# Side-chain swaps in a minibinder against a DUF2442 protein

The starting design is an 84-residue minibinder that lays its β-sheet against strands and loops of a bacterial DUF2442 domain-containing protein.

Target sequence: MSTLRIEQSEARAQHVKVTADTLTVDLTDGRTISVPLAWFPRLLHGSVSERSNWRFIARGEGIHWTNLDEDISVEGLLHGQQSRESHASLERWLKNRQRKKSSHDKTPNRGLQPTLCTQKTRARRG

Starting binder: SIEEILKKGDYYKKVERKNYVIEIEKEKDLLYLKITIPGYGKVLARFKDDNFAVFGVDSGGVEPDEKTLKIIEEAIEEAERILQ

In silico complex, binder last:
């Protein structure tokens, strides 16, 4: 059975602004959300240029920062979700940035840590 | 394989199952997965670091319970099998 649904809370991003201490996102329903930039350490460590280099993904349900390789969900922002990146993953990313700045860019595809909970379920092979 | 998909142009695959619908999509240089779970909501993941990493849950603020977490894991595993 097809059900017509009228979505009243389309929480999609339409504008993004990143400052030294704040991430601000304007939504298509007229709301504006501002959160501390420290919630997303990759943005916090990014340059002004890297912070500005974002694009919408999933038709505005998410935001991707190309150089920082960070993905943020609009719904997640609405519910106070911060970065789930482990300290180990962030540390590895930071070290890779230092190598990149001091030598030719040899970044393979980014082998940063997967999403971590307190214990990563074992990777399965199908 | 995922490596081959990442080198090629666009990719899209939709699979419907009893407990979830998955959509796997490559847009430009990104491969992401949307999992729709009837009665719960949507889960967004992006392929990075050789894994699908969840970056968003669109469920109206409802945290997934143990059953829902198992469904999410099953959906991710199926997406990985499809992409082999």
């Amino acid at each position: 059975m097809s059900t017509l649904r009228i979505e009243q809370s389309e929480a999609r991003a339409q504008h993004v602004k990143v400052t030294a201490d704040t991430l601000t996102v304007d939504l298509t329903d007229g709301r504006t959300i501002s959160v501390p930039l420290a919630w997303f350490p990759r943005l916090l460590h990014g340059s002004v240029s890297e912070r500005s280099n974002w694009r919408f993904i999933a038709r505005g349900e998410g935001i991707h920062w190309t150089n920082l390789d960070e993905d943020i969900s609009v719904e997640g922002l609405l519910h106070g979700q911060q970065s789930r990146e482990s300290h180990a993953s962030l540390e590895r990313w930071l070290k890779n940035r230092q190598r990149k700045k001091s030598s030719h860019d040899k970044t393979p595809n980014r082998g940063l840590q997967p999403t971590l909970c307190t214990q990563k379920t074992r990777a399965r092979r199908g | 394989s995922i490596e081959e998909i990442l080198k090629k142009g666009d990719y899209y695959k939709k699979v419907e199952r009893k407990n979830y619908v998955i959509e796997i999509e490559k847009e430009k240089d990104l491969l992401y997965l949307k999992i729709t779970i009837p009665g719960y909501g949507k889960v967004l993941a992006r392929f990075k670091d050789d894994n699908f990493a969840v970056f968003g849950v669109d469920s109206g603020g409802v945290e997934p319970d143990e059953k829902t977490l198992k469904i999410i894991e099953e959906a991710i595993e199926e997406a990985e099998r499809i992409l082999q």

Binder F55 rests on target I57, D71 and S73, while binder L30 lies against target R55 and H64. Salt bridges join binder R46 to target D69 and D71, and binder D29 to target R55.

All structures and binding outcomes here come from computation rather than measurement. Each trial modifies the parent sequence, meaning the best design so far.

## F55P

What does proline do at binder position 55, in strand 5? F55P is predicted to weaken binding greatly. The phenyl ring covers target I57, D71 and S73, whereas proline only grazes D71, and the binder shifts. Lost packing probably matters, as may proline's poor fit in strands.

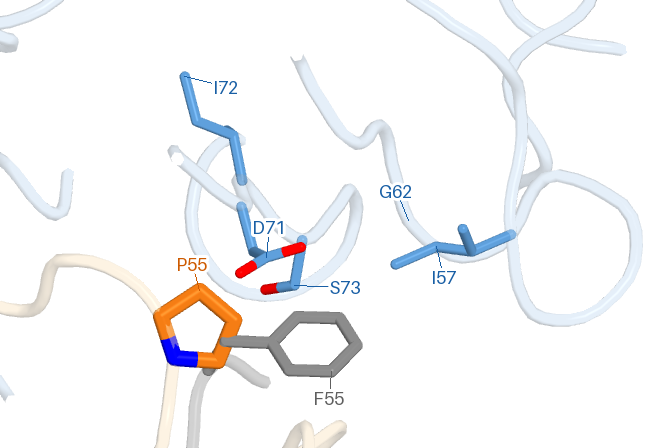
F55P beside target I57, D71 and S73, with the old side chain gray, the new one orange and target residues blue. Each close-up shows one of several predicted models, with close polar atoms joined by dashes; the text counts only contacts that most of the models share.

## L30S and L44H

Can two binder leucines give way to polar residues? L30S with L44H is strongly disfavored by the calculation. Serine hydrogen-bonds to target R55 but gives up leucine's packing against R55 and H64. Histidine hydrogen-bonds to target E61, which loses its salt bridge with binder K42. The new bonds apparently cannot repay these losses.

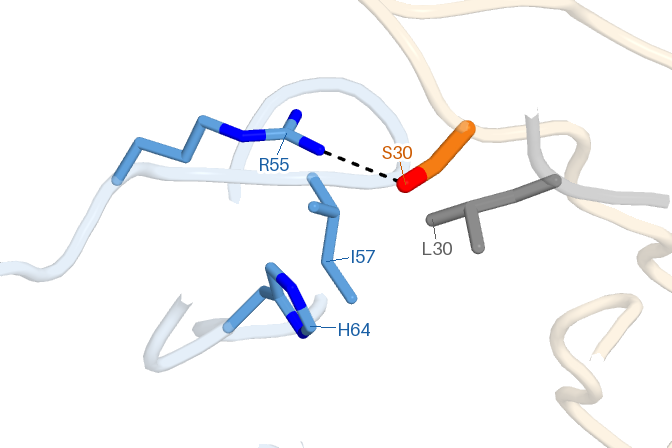
L30S near target R55, I57 and H64.

## D58N

How does an amide compare with an acid at binder position 58? D58N is expected to enhance affinity and joins the parent sequence. The strand 5 aspartate sits close to two target acids, E61 and E75. Asparagine stays against E75 and adds a hydrogen bond to target S73, probably relieving repulsion with little change in size.

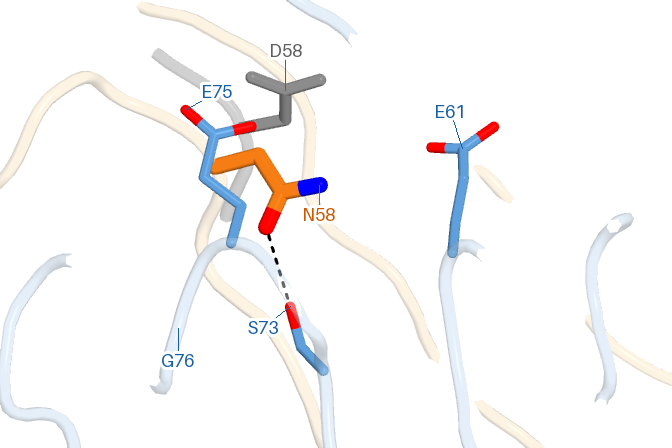
D58N among target E61, S73 and E75.

## K48Y

What follows when tyrosine replaces this strand 4 lysine? The K48Y variant is expected to be a weaker binder. The swap removes a positive charge near target R42, but also a hydrogen bond to the backbone of target D69. Binder R46 stops packing against target D71 too, and these losses may outweigh the charge relief.

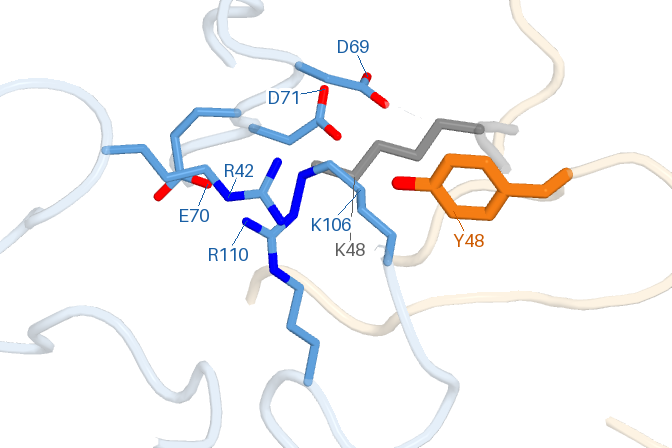
K48Y with target R42, D69 and K106.

## R46Y and K48R

How do two strand 4 swaps, R46Y and K48R, fare together? The calculation heavily disfavors them. No reliable pose emerges, so the new contacts are unknown. Tyrosine cannot reproduce the salt bridges from binder R46 to target D69 and D71, a plausible cause that this trial does not isolate.

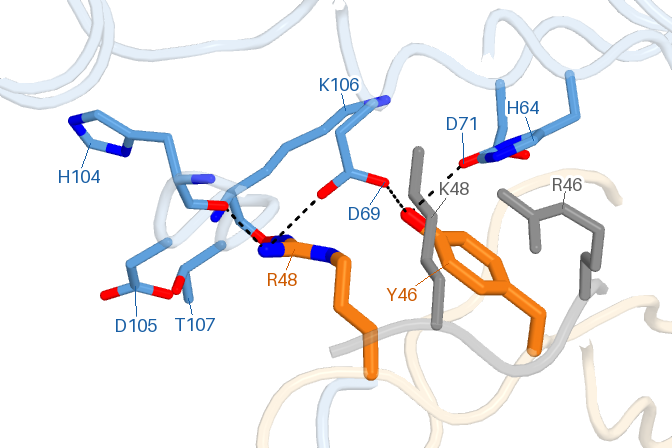
R46Y and K48R with target H64, D69 and D71.

## E27D

Does shortening an acid in binder strand 2 matter? E27D leaves predicted binding about the same, and the parent sequence keeps glutamate. A hydrogen bond to the backbone of target A58 gives way to a salt bridge and a backbone hydrogen bond with target R55. Meanwhile, binder V57 loses its contacts with target Q81 and R84, so gains and losses may cancel.

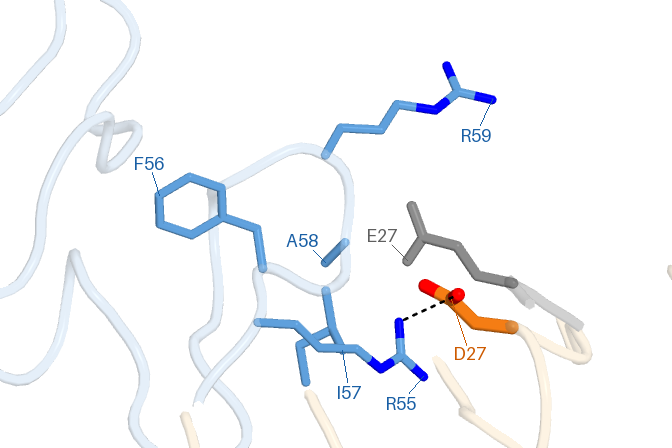
E27D alongside target R55 and A58.

## F52V and F55D

What if two strand 5 phenylalanines become valine and aspartate? F52V with F55D is expected to reduce affinity sharply, and the binder cannot be placed with confidence. Binder F52 has no lasting target contact, while F55 covers target I57, D71, I72 and S73. Putting an acid beside D71 is the likelier problem, although F52V could disturb the fold.

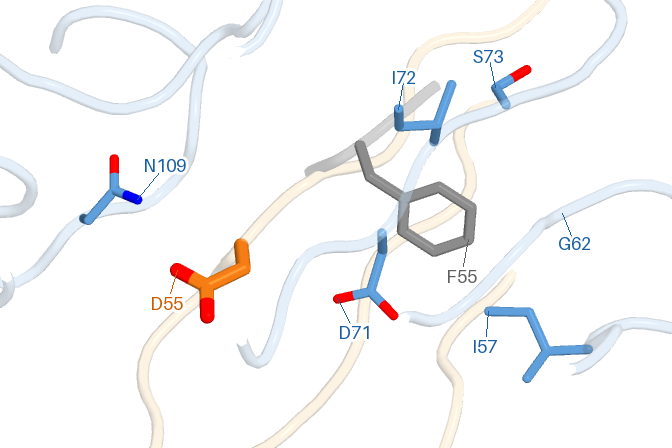
F55D laid onto the earlier design's pose, near target I57, D71 and S73.

## L30E

Does an acid suit binder position 30, opposite target R55? L30E is predicted to weaken binding. Glutamate forms a salt bridge with R55 but loses leucine's contact with target H64. As the pose shifts, binder K48 also lets go of the target D69 backbone. Nonpolar packing seems worth more here than a charge pair.

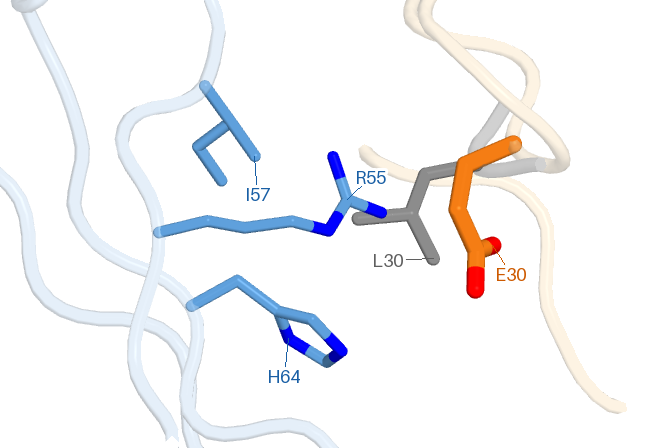
L30E facing target R55 and H64.

## L44N

How much does a lightly contacting strand 4 leucine matter? L44N is expected to make a far weaker binder. Leucine only brushes target E61 and S73, and asparagine still brushes E61, so local contacts hardly explain the drop. The effect may be indirect: binder F55 loses target I72, and binder V57 loses target Q81 and R84.

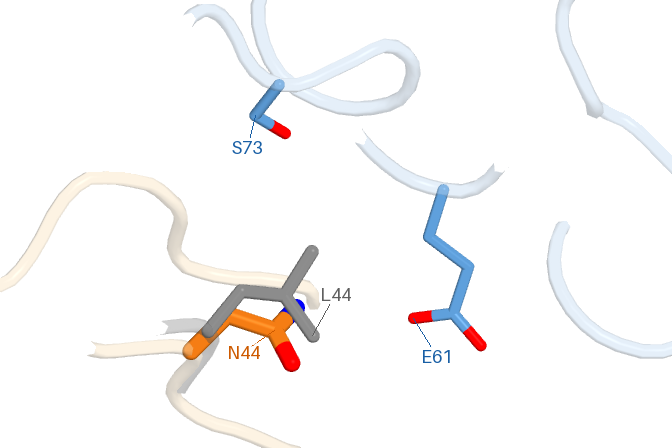
L44N near target E61 and S73.

## V57L

What does one extra carbon do at binder position 57? V57L is favored by the calculation and is carried forward. Leucine keeps valine's backbone hydrogen bond to target Q81 but not its packing against target R84. The benefit may come from the shifted pose, in which binder G60 gains a backbone hydrogen bond to target E75.

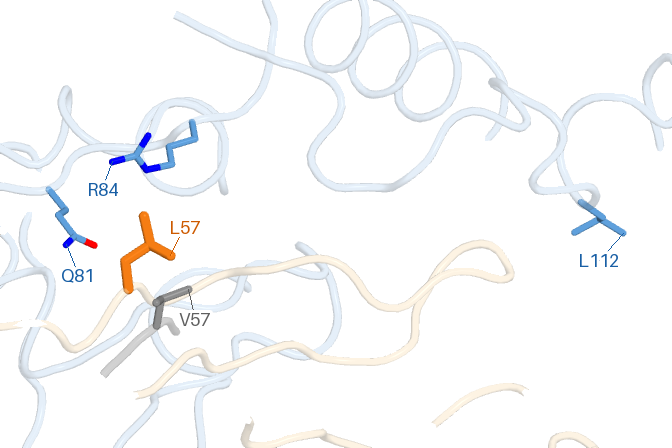
V57L beside target Q81 and R84.

## G56S and N58P

How does strand 5 respond to G56S with N58P? The pair is expected to reduce affinity. Serine gains a hydrogen bond to target S73, but proline loses asparagine's bond to that residue and scarcely reaches target E75. Backbone hydrogen bonds to target Q81 and E75 also vanish, suggesting that this stretch no longer sits as well.

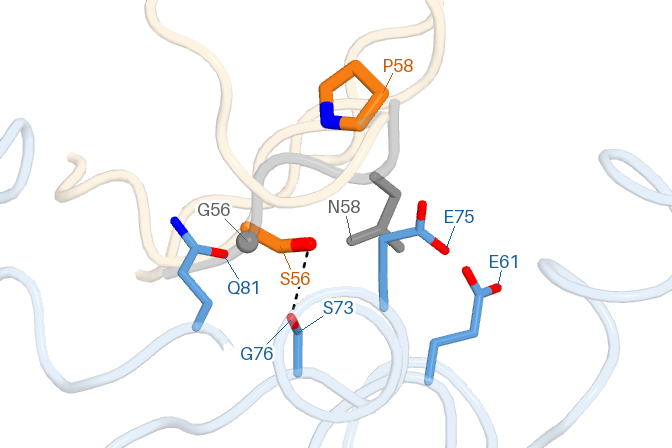
G56S and N58P with target S73, E75 and Q81.

## E27M and L30W

What comes of introducing methionine and tryptophan together? A large loss of affinity is predicted for E27M with L30W. Binder position 27 goes from faint target contact to nothing steady. Tryptophan still lies against target R55 and H64, and hydrogen-bonds to H64, but binder D29 loses its salt bridge to R55. The ring's bulk may displace the binder, though either swap could contribute.

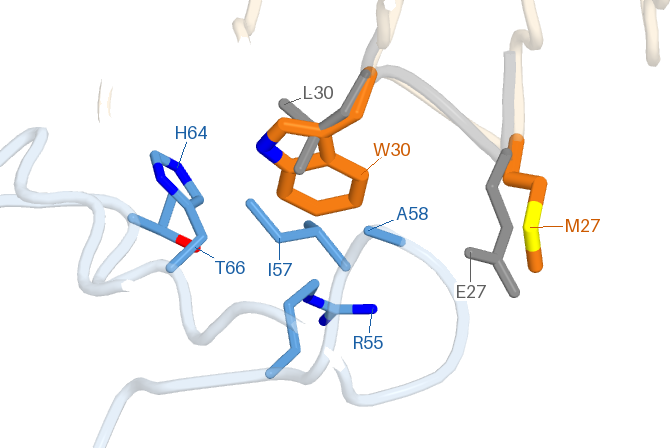
E27M and L30W near target R55, A58 and H64.

## E77K

Does reversing a charge on binder helix 2 register? E77K makes essentially no difference to predicted affinity and is not kept. Neither side chain holds a steady target contact in this pose, which probably explains the indifference.

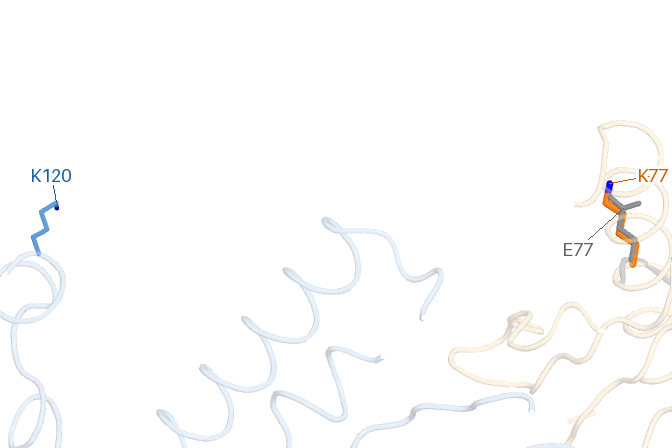
E77K with target K120.

## K28E and S59A

What do the loop swaps K28E and S59A bring? Together they are predicted to strengthen binding, and both enter the parent sequence. Lysine places a positive charge near target R55, whereas glutamate forms a salt bridge with it. Alanine loses serine's backbone hydrogen bond to target E75. The charge reversal is the more plausible source of the gain, but it is never tested alone.

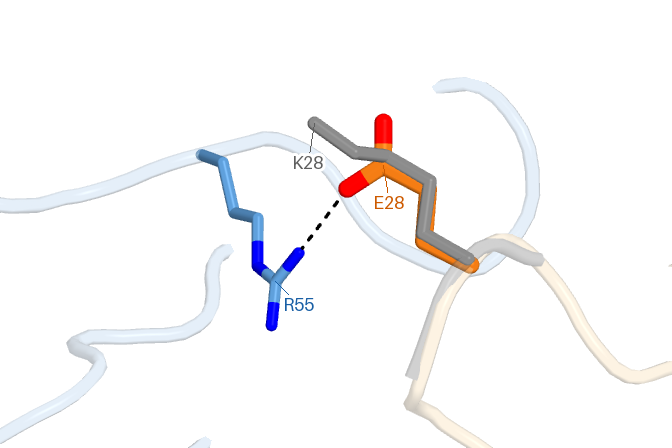
K28E opposite target R55.

## N58F

How does an aromatic ring fare at binder position 58? N58F is disfavored by the calculation. Phenylalanine spreads over target S73, E75 and G76 but cannot make asparagine's hydrogen bond to S73. Binder G60 also loses its bond to target E75. Hydrogen bonding seems to count for more here than coverage.

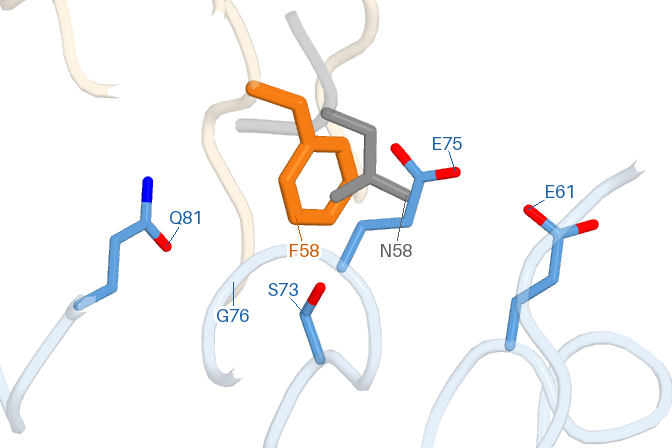
N58F against target S73, E75 and G76.

## K34Q

Can glutamine stand in for this strand 3 lysine? Weaker binding is predicted for K34Q. In the parent sequence, binder K34 forms a salt bridge with target E61, which neutral glutamine hardly reaches. The bridge from binder K42 to target E10 also goes, so lost charge pairing is a likely cause.

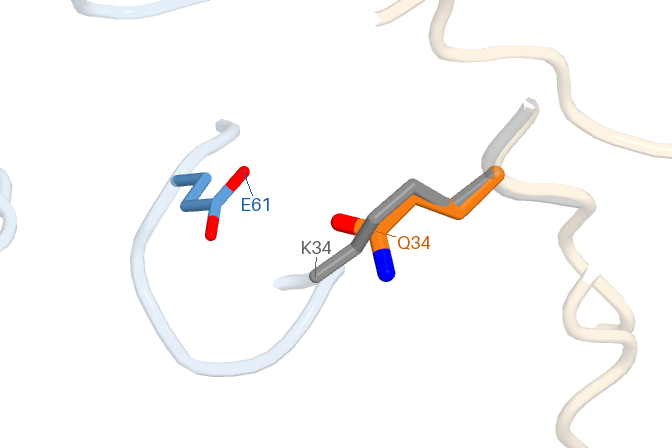
K34Q near target E61, with the old binder laid onto the new pose.

## E25W and F55N

What happens when strand 2 gains a ring and strand 5 gives one up? E25W with F55N is expected to yield a much weaker binder. Tryptophan trades a salt bridge with target R59 for contact with target A58. Asparagine hydrogen-bonds to target D71 but abandons I57, I72 and S73. Both exchanges could be costly.

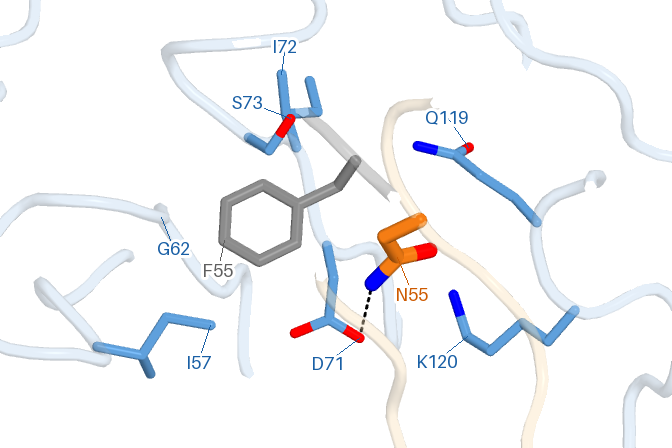
F55N with target I57, D71, I72 and S73.

## G60R

How does arginine compare with glycine in this binder loop? G60R is expected to reduce affinity. Arginine reaches target H79, but glycine's backbone hydrogen bond to target E75 disappears. Glycine may permit a loop shape that arginine adopts less easily.

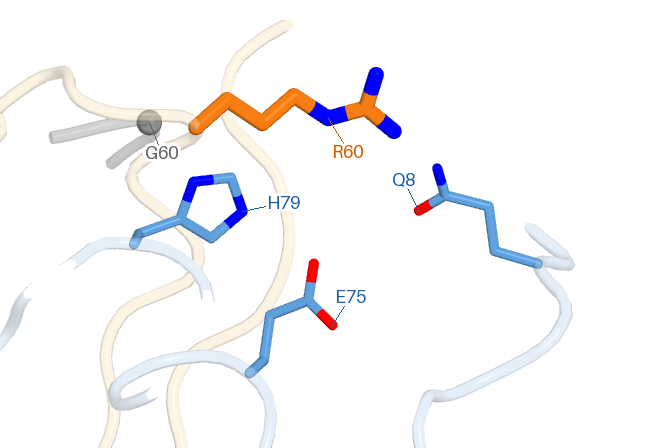
G60R near target E75 and H79.

## The resulting design

The best design carries K28E, V57L, D58N and S59A. It has a confidently modelled interface and is expected to be a far stronger binder than the starting design.

Final binder: SIEEILKKGDYYKKVERKNYVIEIEKEEDLLYLKITIPGYGKVLARFKDDNFAVFGLNAGGVEPDEKTLKIIEEAIEEAERILQ

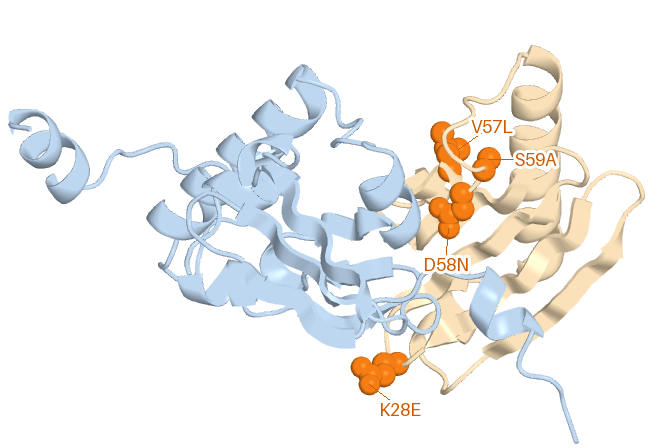
The final complex, with the target pale blue, the binder pale orange and side chains that differ from the start as orange spheres.

## What this target wants

The predictions favor a nonpolar patch on the binder's sheet: F55 over target I57, D71, I72 and S73, L30 against target R55, I57 and H64, and L44 despite its sparse contacts. Every variant replacing one of these is disfavored, even when it adds a hydrogen bond or salt bridge.

Around that patch, they favor complementary charges. Binder E28 and D29 meet target R55, binder E25 meets target R59, binder K34 meets target E61, and binder R46 meets target D69 and D71. Binder K48 adds a hydrogen bond to the target D69 backbone.

Near target S73, E75 and Q81, the preferred binder has leucine at 57, neutral asparagine at 58 and glycine at 60. The predictions argue against an acid at 58, proline in strand 5, and bulky replacements that gain contact at the expense of existing hydrogen bonds or salt bridges.